# Substitutions in a minibinder against a Sphingomonadales ABM domain-containing protein

The starting design was an 84-residue minibinder that laid its fifth strand alongside a strand of its target, an ABM domain-containing protein from Sphingomonadales. All structures and binding effects described here came from computation rather than experiment.

Target sequence: MTDFEPNLFVTFAINRWVSMDEAQRTFEEFHQRLDRKLLGRSYFERAGDRTVYIAAIEKPDTNIHIHALFRMTAEQAAGFGDIAPGIWTKLVAAGNLDIQAVRHTEGAARYVTKALRPETSDRLLIPPHMETTTKIAA

Starting binder: MKLLRRSIDEDGNKVVEYEVDGFTLRVVERDGEFLLTLTYNGPDEDFKVLASGPISEITHEEAIEIIVDFGEVALRKRLEERNQ

Modelled complex:
Amino acid sequence: MTDFEPNLFVTFAINRWVSMDEAQRTFEEFHQRLDRKLLGRSYFERAGDRTVYIAAIEKPDTNIHIHALFRMTAEQAAGFGDIAPGIWTKLVAAGNLDIQAVRHTEGAARYVTKALRPETSDRLLIPPHMETTTKIAA
Amino acid sequence: MKLLRRSIDEDGNKVVEYEVDGFTLRVVERDGEFLLTLTYNGPDEDFKVLASGPISEITHEEAIEIIVDFGEVALRKRLEERNQ
């Protein structure tokens, strides 16, 4: 049974100038490769099993960051840190990820709304209670 | 919410565009999922919201409500930072 609530908050850094459209295309390619890795080559026939996201792309100054909440199974979330950085680095050689687990301290609807508000510094979607971080060096 | 356009893109995907509260919302149906892009129509084009969802698990209306609610909050925060 798949959870309806996001489990991971991930910040994607590109670390070079790209357009908003290019950042969007790159993120969408990341999501496709992630799901293929998690579900196999037939991921497109298993749309109900694909990971779900909501993400904000922002370009403060000239450095684009993507702040994404993902929903996936607990098993997929546990393996995400082993899979995702390699995918991102192949798409964005200078890029990196910051991966945080999302804790279930509130009701689903209220938690998603609160987690999606940019209440922290310049990094959108990082709630104060998300202190567990897995950082993967490329 | 105002329907702007229905179309088929070059890959054969269904595309629907709406105007919502100063945003343009683009909905693409591809491979059994909705792909949504929310773009602010104002002068600051350095901001987008993206969302995905499987057609079988979430209704079109639910997905639109979520992304628009998120977009309004994120936009308000961005405008407040710019006006500091």

Binder D46, K48, L50 and S52 made backbone hydrogen bonds with target K59, I57, A55 and Y53, respectively. On one face of this shared sheet, binder K48 and L50 reached the target helix carrying M20, D21, Q24 and F27. On the other, binder V49 and A51 met target I54, as did F70 from the binder's first helix. Binder E33 and E57 added salt bridges to target R50 and R71.

Each candidate was compared with the reference, the best design up to that point.

## 1. A74V

In this binder, A74V boosted predicted binding and was carried forward. The alanine, in the first helix, had no persistent target contact, whereas valine grazed target A56 and E58. Its extra methyl groups may have filled space beside the paired strands, although the binder also shifted.

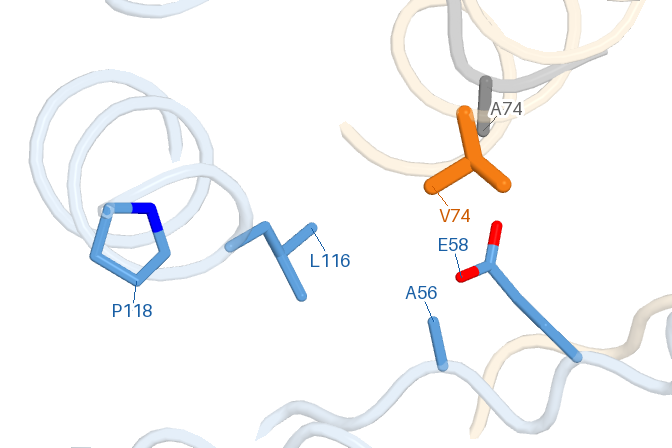
A74V near target A56, E58, L116 and P118, with the old side chain gray, the new one orange and target residues blue. In every panel, a dashed line is a polar contact in that particular model; the text goes by what most predictions agree on, which may be fewer bonds.

## 2. R30K and D31E

With R30K and D31E, the computed affinity stayed about where it was, and the reference stood. Neither side chain at position 30, in the third strand, engaged the target. In the adjoining loop, the longer E31 kept the contact with target F44 and added a salt bridge to target R50, perhaps too exposed to water to be worth much.

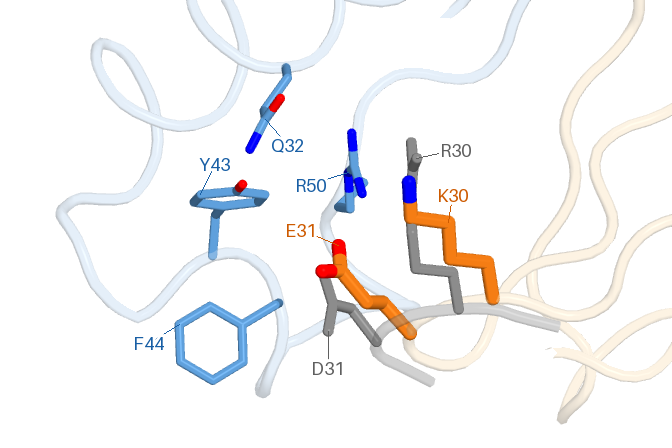
D31E and R30K with target Q32, Y43, F44 and R50.

## 3. E57D and V73T

In the E57D and V73T candidate, the modelled association was about as strong as in the reference. Shortening the loop acid removed its light contacts with target G48 and R71, while helix position 73 traded a brush with target M130 for target A109 and T113. Only marginal contacts changed, and neither substitution was kept.

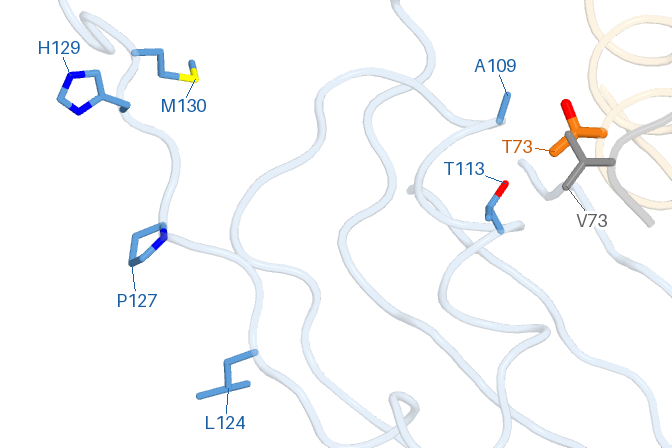
V73T among target residues including A109, T113 and M130.

## 4. K48G

As for K48G, predicted binding suffered badly. The lysine had rested against target M20, formed a salt bridge with target D21 and hydrogen-bonded to target Q24. With glycine, the binder could not be placed reliably. Glycine offers none of that side-chain chemistry, and its flexibility may also have loosened the backbone pairing with target I57.

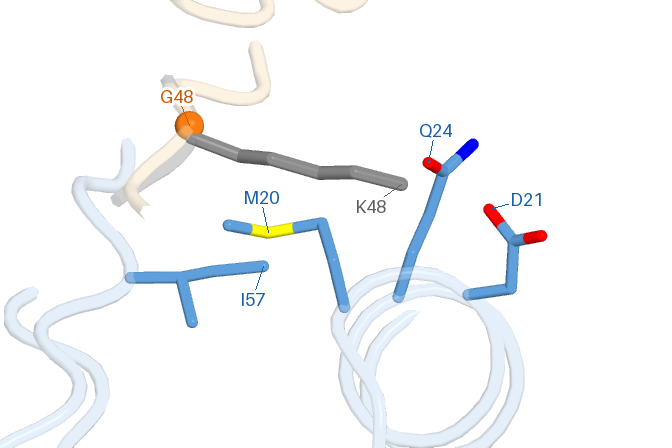
K48G with target M20, D21, Q24 and I57.

## 5. L50F and V73I

What L50F and V73I did, basically, was reduce predicted binding. Phenylalanine kept leucine's contacts with target Q24, F27 and I57 and also pressed against target Y53 and A55, while I73 met target T113. Yet the binder moved, and its S52 lost a hydrogen bond to the backbone of target Y53. The ring may have crowded the strand pairing, though its effect was not isolated.

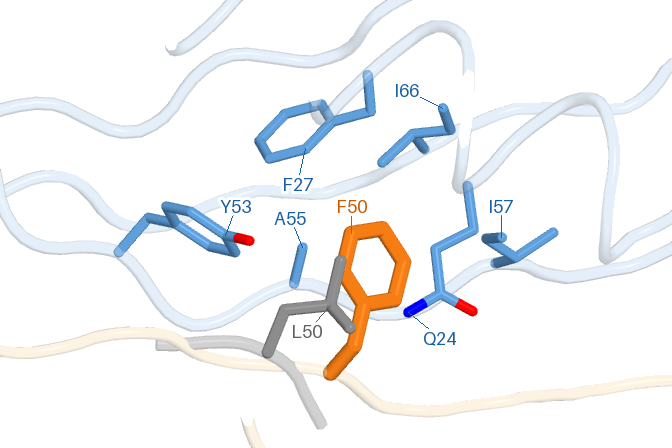
L50F with target Q24, F27, Y53, A55, I57 and I66.

## 6. R30Q

In this binder, R30Q did not appreciably alter computed binding. Glutamine, like arginine, found no lasting partner on the target, so the charge here appeared dispensable. A new contact between binder D46 and target M20 brought no evident benefit.

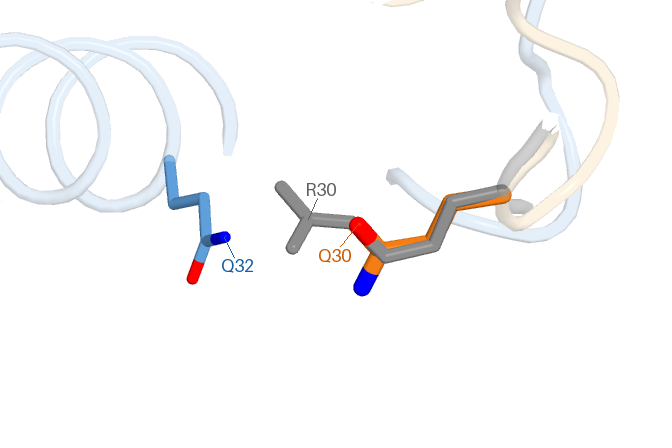
R30Q beside target Q32.

## 7. E57D and E72V

With E57D and E72V, the predicted affinity fell sharply. D57 again lost touch with the target, and helix position 72 made no stable contact before or after. The binder shifted, separating its D31 from target F44 and breaking a hydrogen bond from its S52 to target Y53. Since E57D had been tolerated in candidate 3, suspicion fell on E72V or the combination, but the contacts did not explain so large a loss.

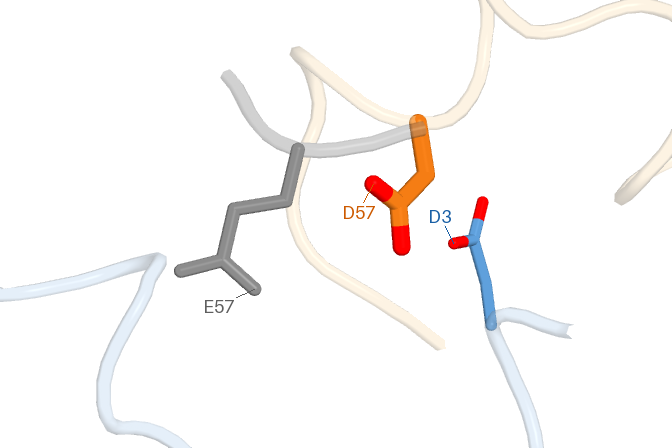
E57D near target D3, with the old binder laid onto the new pose.

## 8. D31T and E65T

In the D31T and E65T candidate, the modelled association was weaker than in the reference. T31 gave up target F44 and only skimmed target A47, while helix position 65 stayed out of contact. As the binder shifted, its P54 settled against target V52 and its S52 again lost a hydrogen bond to target Y53. Either threonine could have been responsible.

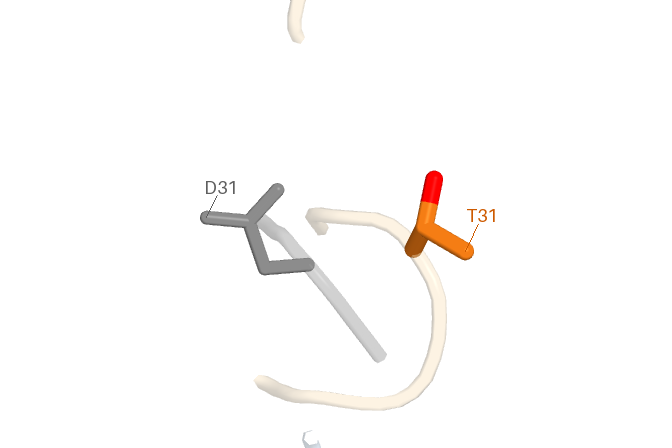
D31T, with the old binder laid onto the new pose and no target residue near enough to draw.

## 9. L50N and P54E

With L50N and P54E together, predicted binding suffered severely, and no trustworthy arrangement of the complex emerged. Asparagine put a polar amide where leucine had met the hydrophobic target residues F27 and I57. Further along the strand, glutamate introduced charge where proline had brushed target A47, G48 and V52. Either could have been costly to bury.

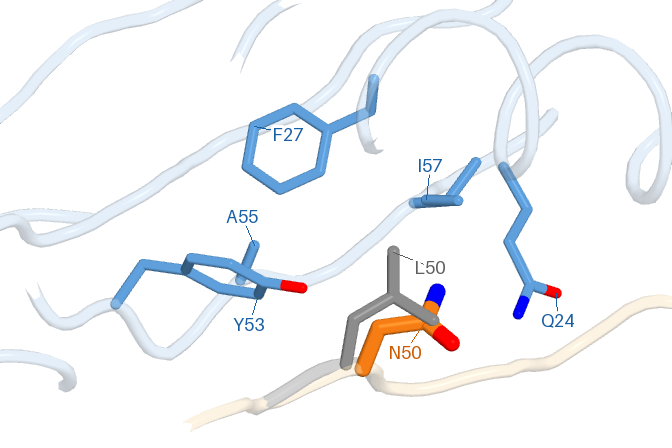
L50N laid onto the earlier design's pose, with target Q24, F27, Y53, A55 and I57.

## 10. L50Y and I66Y

What L50Y and I66Y did was greatly reduce predicted binding, leaving the binder's placement uncertain. Large rings with hydroxyl groups replaced both the strand leucine and a helix isoleucine at the edge of target I54. Crowding on either face of the sheet was a plausible cause.

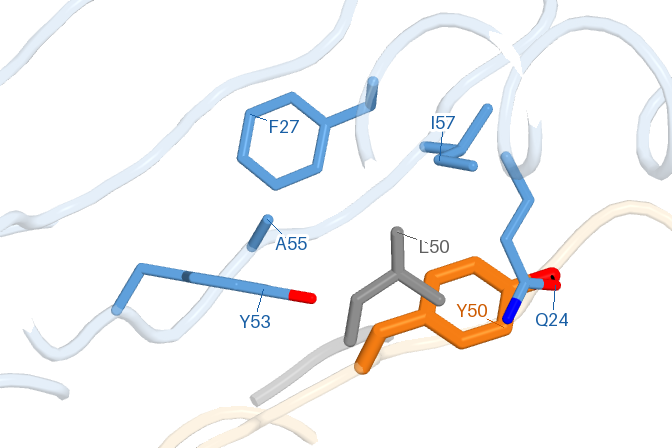
L50Y with target Q24, F27, Y53, A55 and I57.

## 11. F47Y

In this binder, F47Y reduced computed binding drastically. Both rings, at the start of the fifth strand, lay against target E58, so the contacts offered no explanation. The added hydroxyl may have been hard to accommodate there.

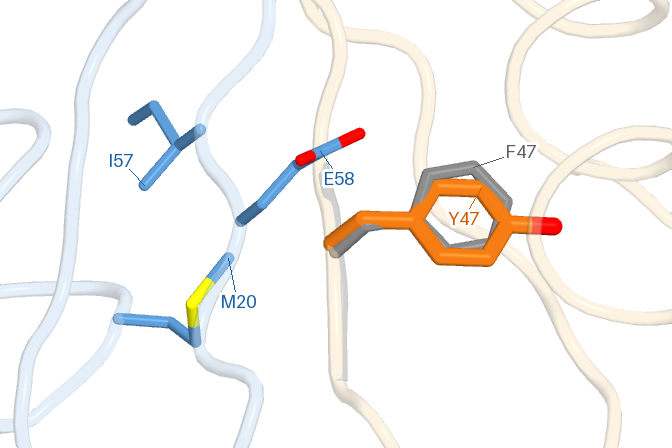
F47Y with target M20, I57 and E58.

## 12. E33L and K48R

With E33L and K48R, the predicted affinity rose, and both joined A74V in the reference. In the fourth strand, L33 replaced the salt bridge to target R50 with packing against target A47 and R50. R48 preserved all of lysine's partners. Binder D31 loosened from target F44 and binder S52 lost a hydrogen bond to target Y53, so those losses alone probably did not explain the earlier setbacks. The gain could have come from leucine's nonpolar surface, arginine's broader hydrogen-bonding group, or both.

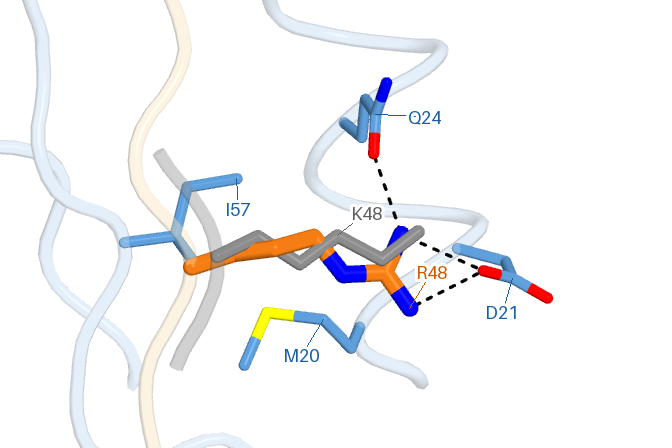
K48R with target M20, D21, Q24 and I57.

## 13. D31E

In the D31E candidate, the modelled association was about as strong as in the new reference. Glutamate kept faint contacts with target F44 and A47 and just reached target R50. Binder V74 and R78 settled against target A56 and E58, respectively, without a net advantage.

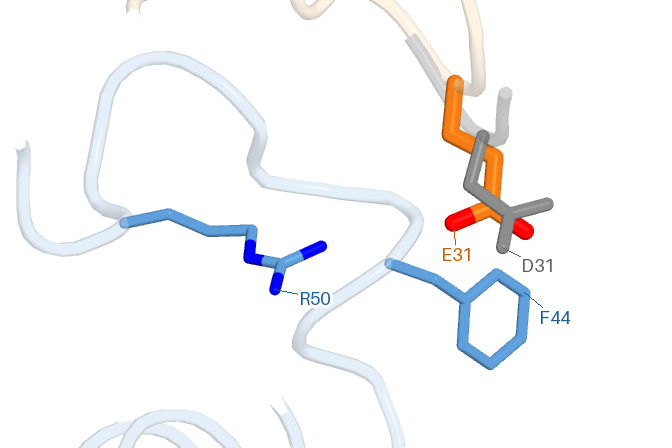
D31E with target F44 and R50.

## 14. L33F

As for L33F, predicted binding was essentially unaffected, and leucine stayed. The ring retained target A47 and R50 and extended to target H31. In the shifted complex, binder D31 and V73 gained target F44 and Y111, while binder F70 lost target A56. Leucine apparently supplied enough nonpolar surface already.

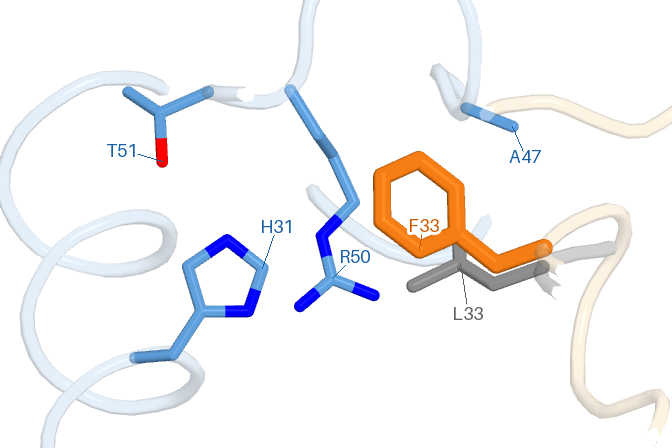
L33F with target H31, A47, R50 and T51.

## 15. A51M and K77I

What A51M and K77I did was boost predicted binding, and this candidate became the reference. M51 presented a longer hydrophobic side chain to target I54. In the helix, I77 gave up lysine's salt bridge with target E58 and its contact with target P118, kept target L116 and R117, and gained target T113 and L124.

The binder shifted, bringing its V73 onto target A109 and its R76 onto target P127. It also lost some packing at L33 and F70, and its R78 approached the similarly charged target R117. Better hydrophobic burial probably outweighed those costs, though neither substitution was tested alone.

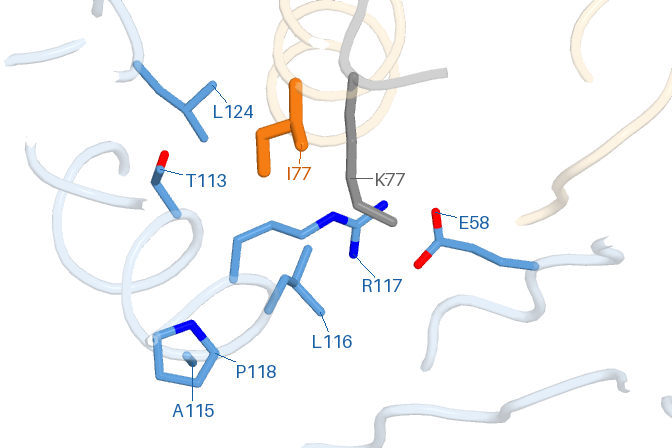
K77I among target residues including E58, T113, L116, R117 and L124.

## 16. I58P

In this binder, I58P reduced computed binding. The loop isoleucine had lightly touched target V52 and R71, and proline held neither. The binder moved, and its R30 gained a salt bridge to target E28 while its S52 regained a hydrogen bond to target Y53. However, its P54 left target G48, and its V73 left target A109 and V112. Proline's constrained backbone may have reshaped the loop and displaced the helix.

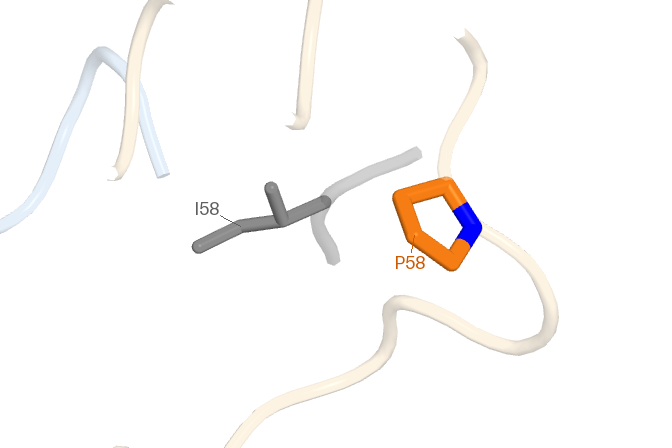
I58P, with the old binder laid onto the new pose and no target residue within drawing distance.

## 17. E80L

With E80L, the predicted affinity stayed roughly level. This helix glutamate had leaned on target L124 and L125. Leucine retained only the former, and binder R76 lost target P127. Even beside target leucines, added hydrophobicity brought no evident reward.

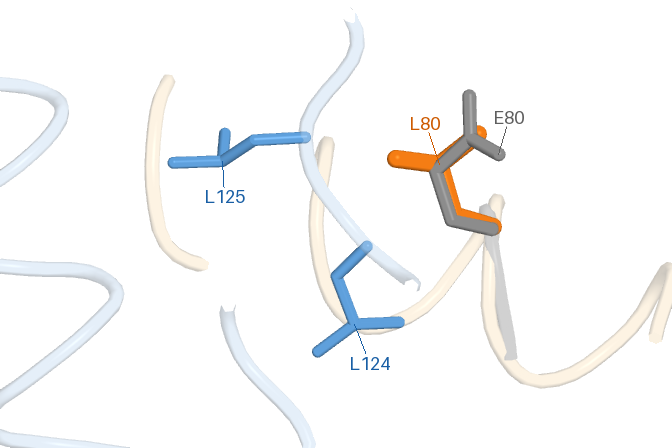
E80L with target L124 and L125.

## 18. R76K

In the R76K candidate, the modelled association roughly matched the reference. From the helix, arginine had hydrogen-bonded to the backbone of target L125 and lain along target L125, I126 and P127. Lysine maintained none of this, suggesting that these loop contacts contributed little overall.

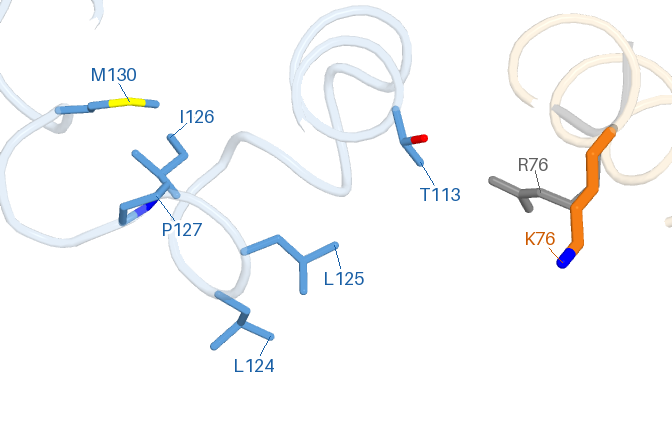
R76K among target residues including L125, I126 and P127.

## 19. F47L and R76E

With F47L and R76E, predicted binding was largely unaffected, and the reference stood. L47 made glancing contacts with target M20, A56, I57 and E58, while E76 let go of the target loop. Binder I77 lost target L124, but binder R78 no longer sat close to the like charge of target R117. Barring compensation between the substitutions, position 47 did not need a ring.

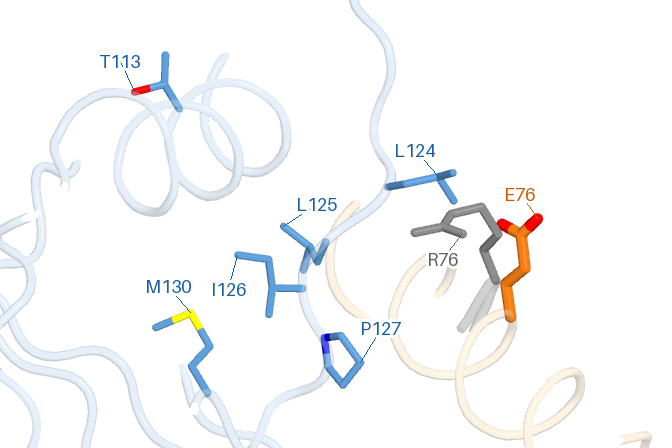
R76E among target residues including L124, L125, I126 and P127.

## The final design and what the target favors

Candidate 15 was the best overall. It carried E33L, K48R, A51M, A74V and K77I, had a confidently modelled interface, and was predicted to bind far better than the start.

Final binder: MKLLRRSIDEDGNKVVEYEVDGFTLRVVERDGLFLLTLTYNGPDEDFRVLMSGPISEITHEEAIEIIVDFGEVVLRIRLEERNQ

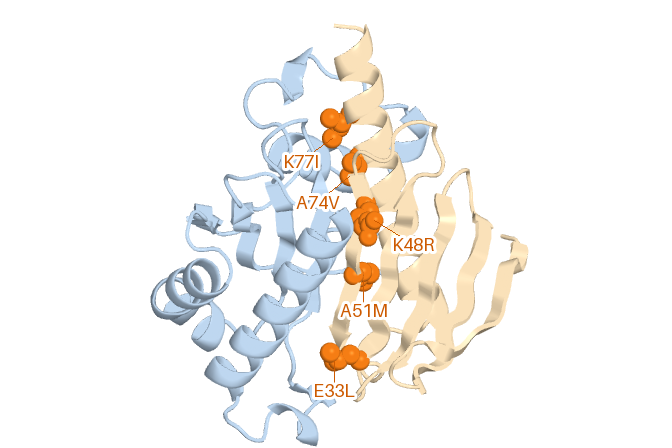
The final complex, with the target pale blue, the binder pale orange and side chains that differ from the start as orange spheres.

The predictions favored a binder strand paired with target Y53 through K59 and supported on both faces. On one face, that meant a long, positive side chain at binder position 48 for target D21 and Q24, and leucine at 50. On the other, it meant hydrophobic binder residues V49, M51 and F70 around target I54, with V74 and I77 extending the helix's nonpolar surface. Leucine or phenylalanine suited binder position 33, beside target R50. Of the retained substitutions, only A74V was shown to help on its own.

The predictions argued against glycine at binder position 48, tyrosine at 47 and proline at 58. Aromatic or polar replacements at 50 also fared poorly, though always alongside another substitution. Extra contacts at the rim counted for little, and binder positions 30, 76 and 80 tolerated the changes tried.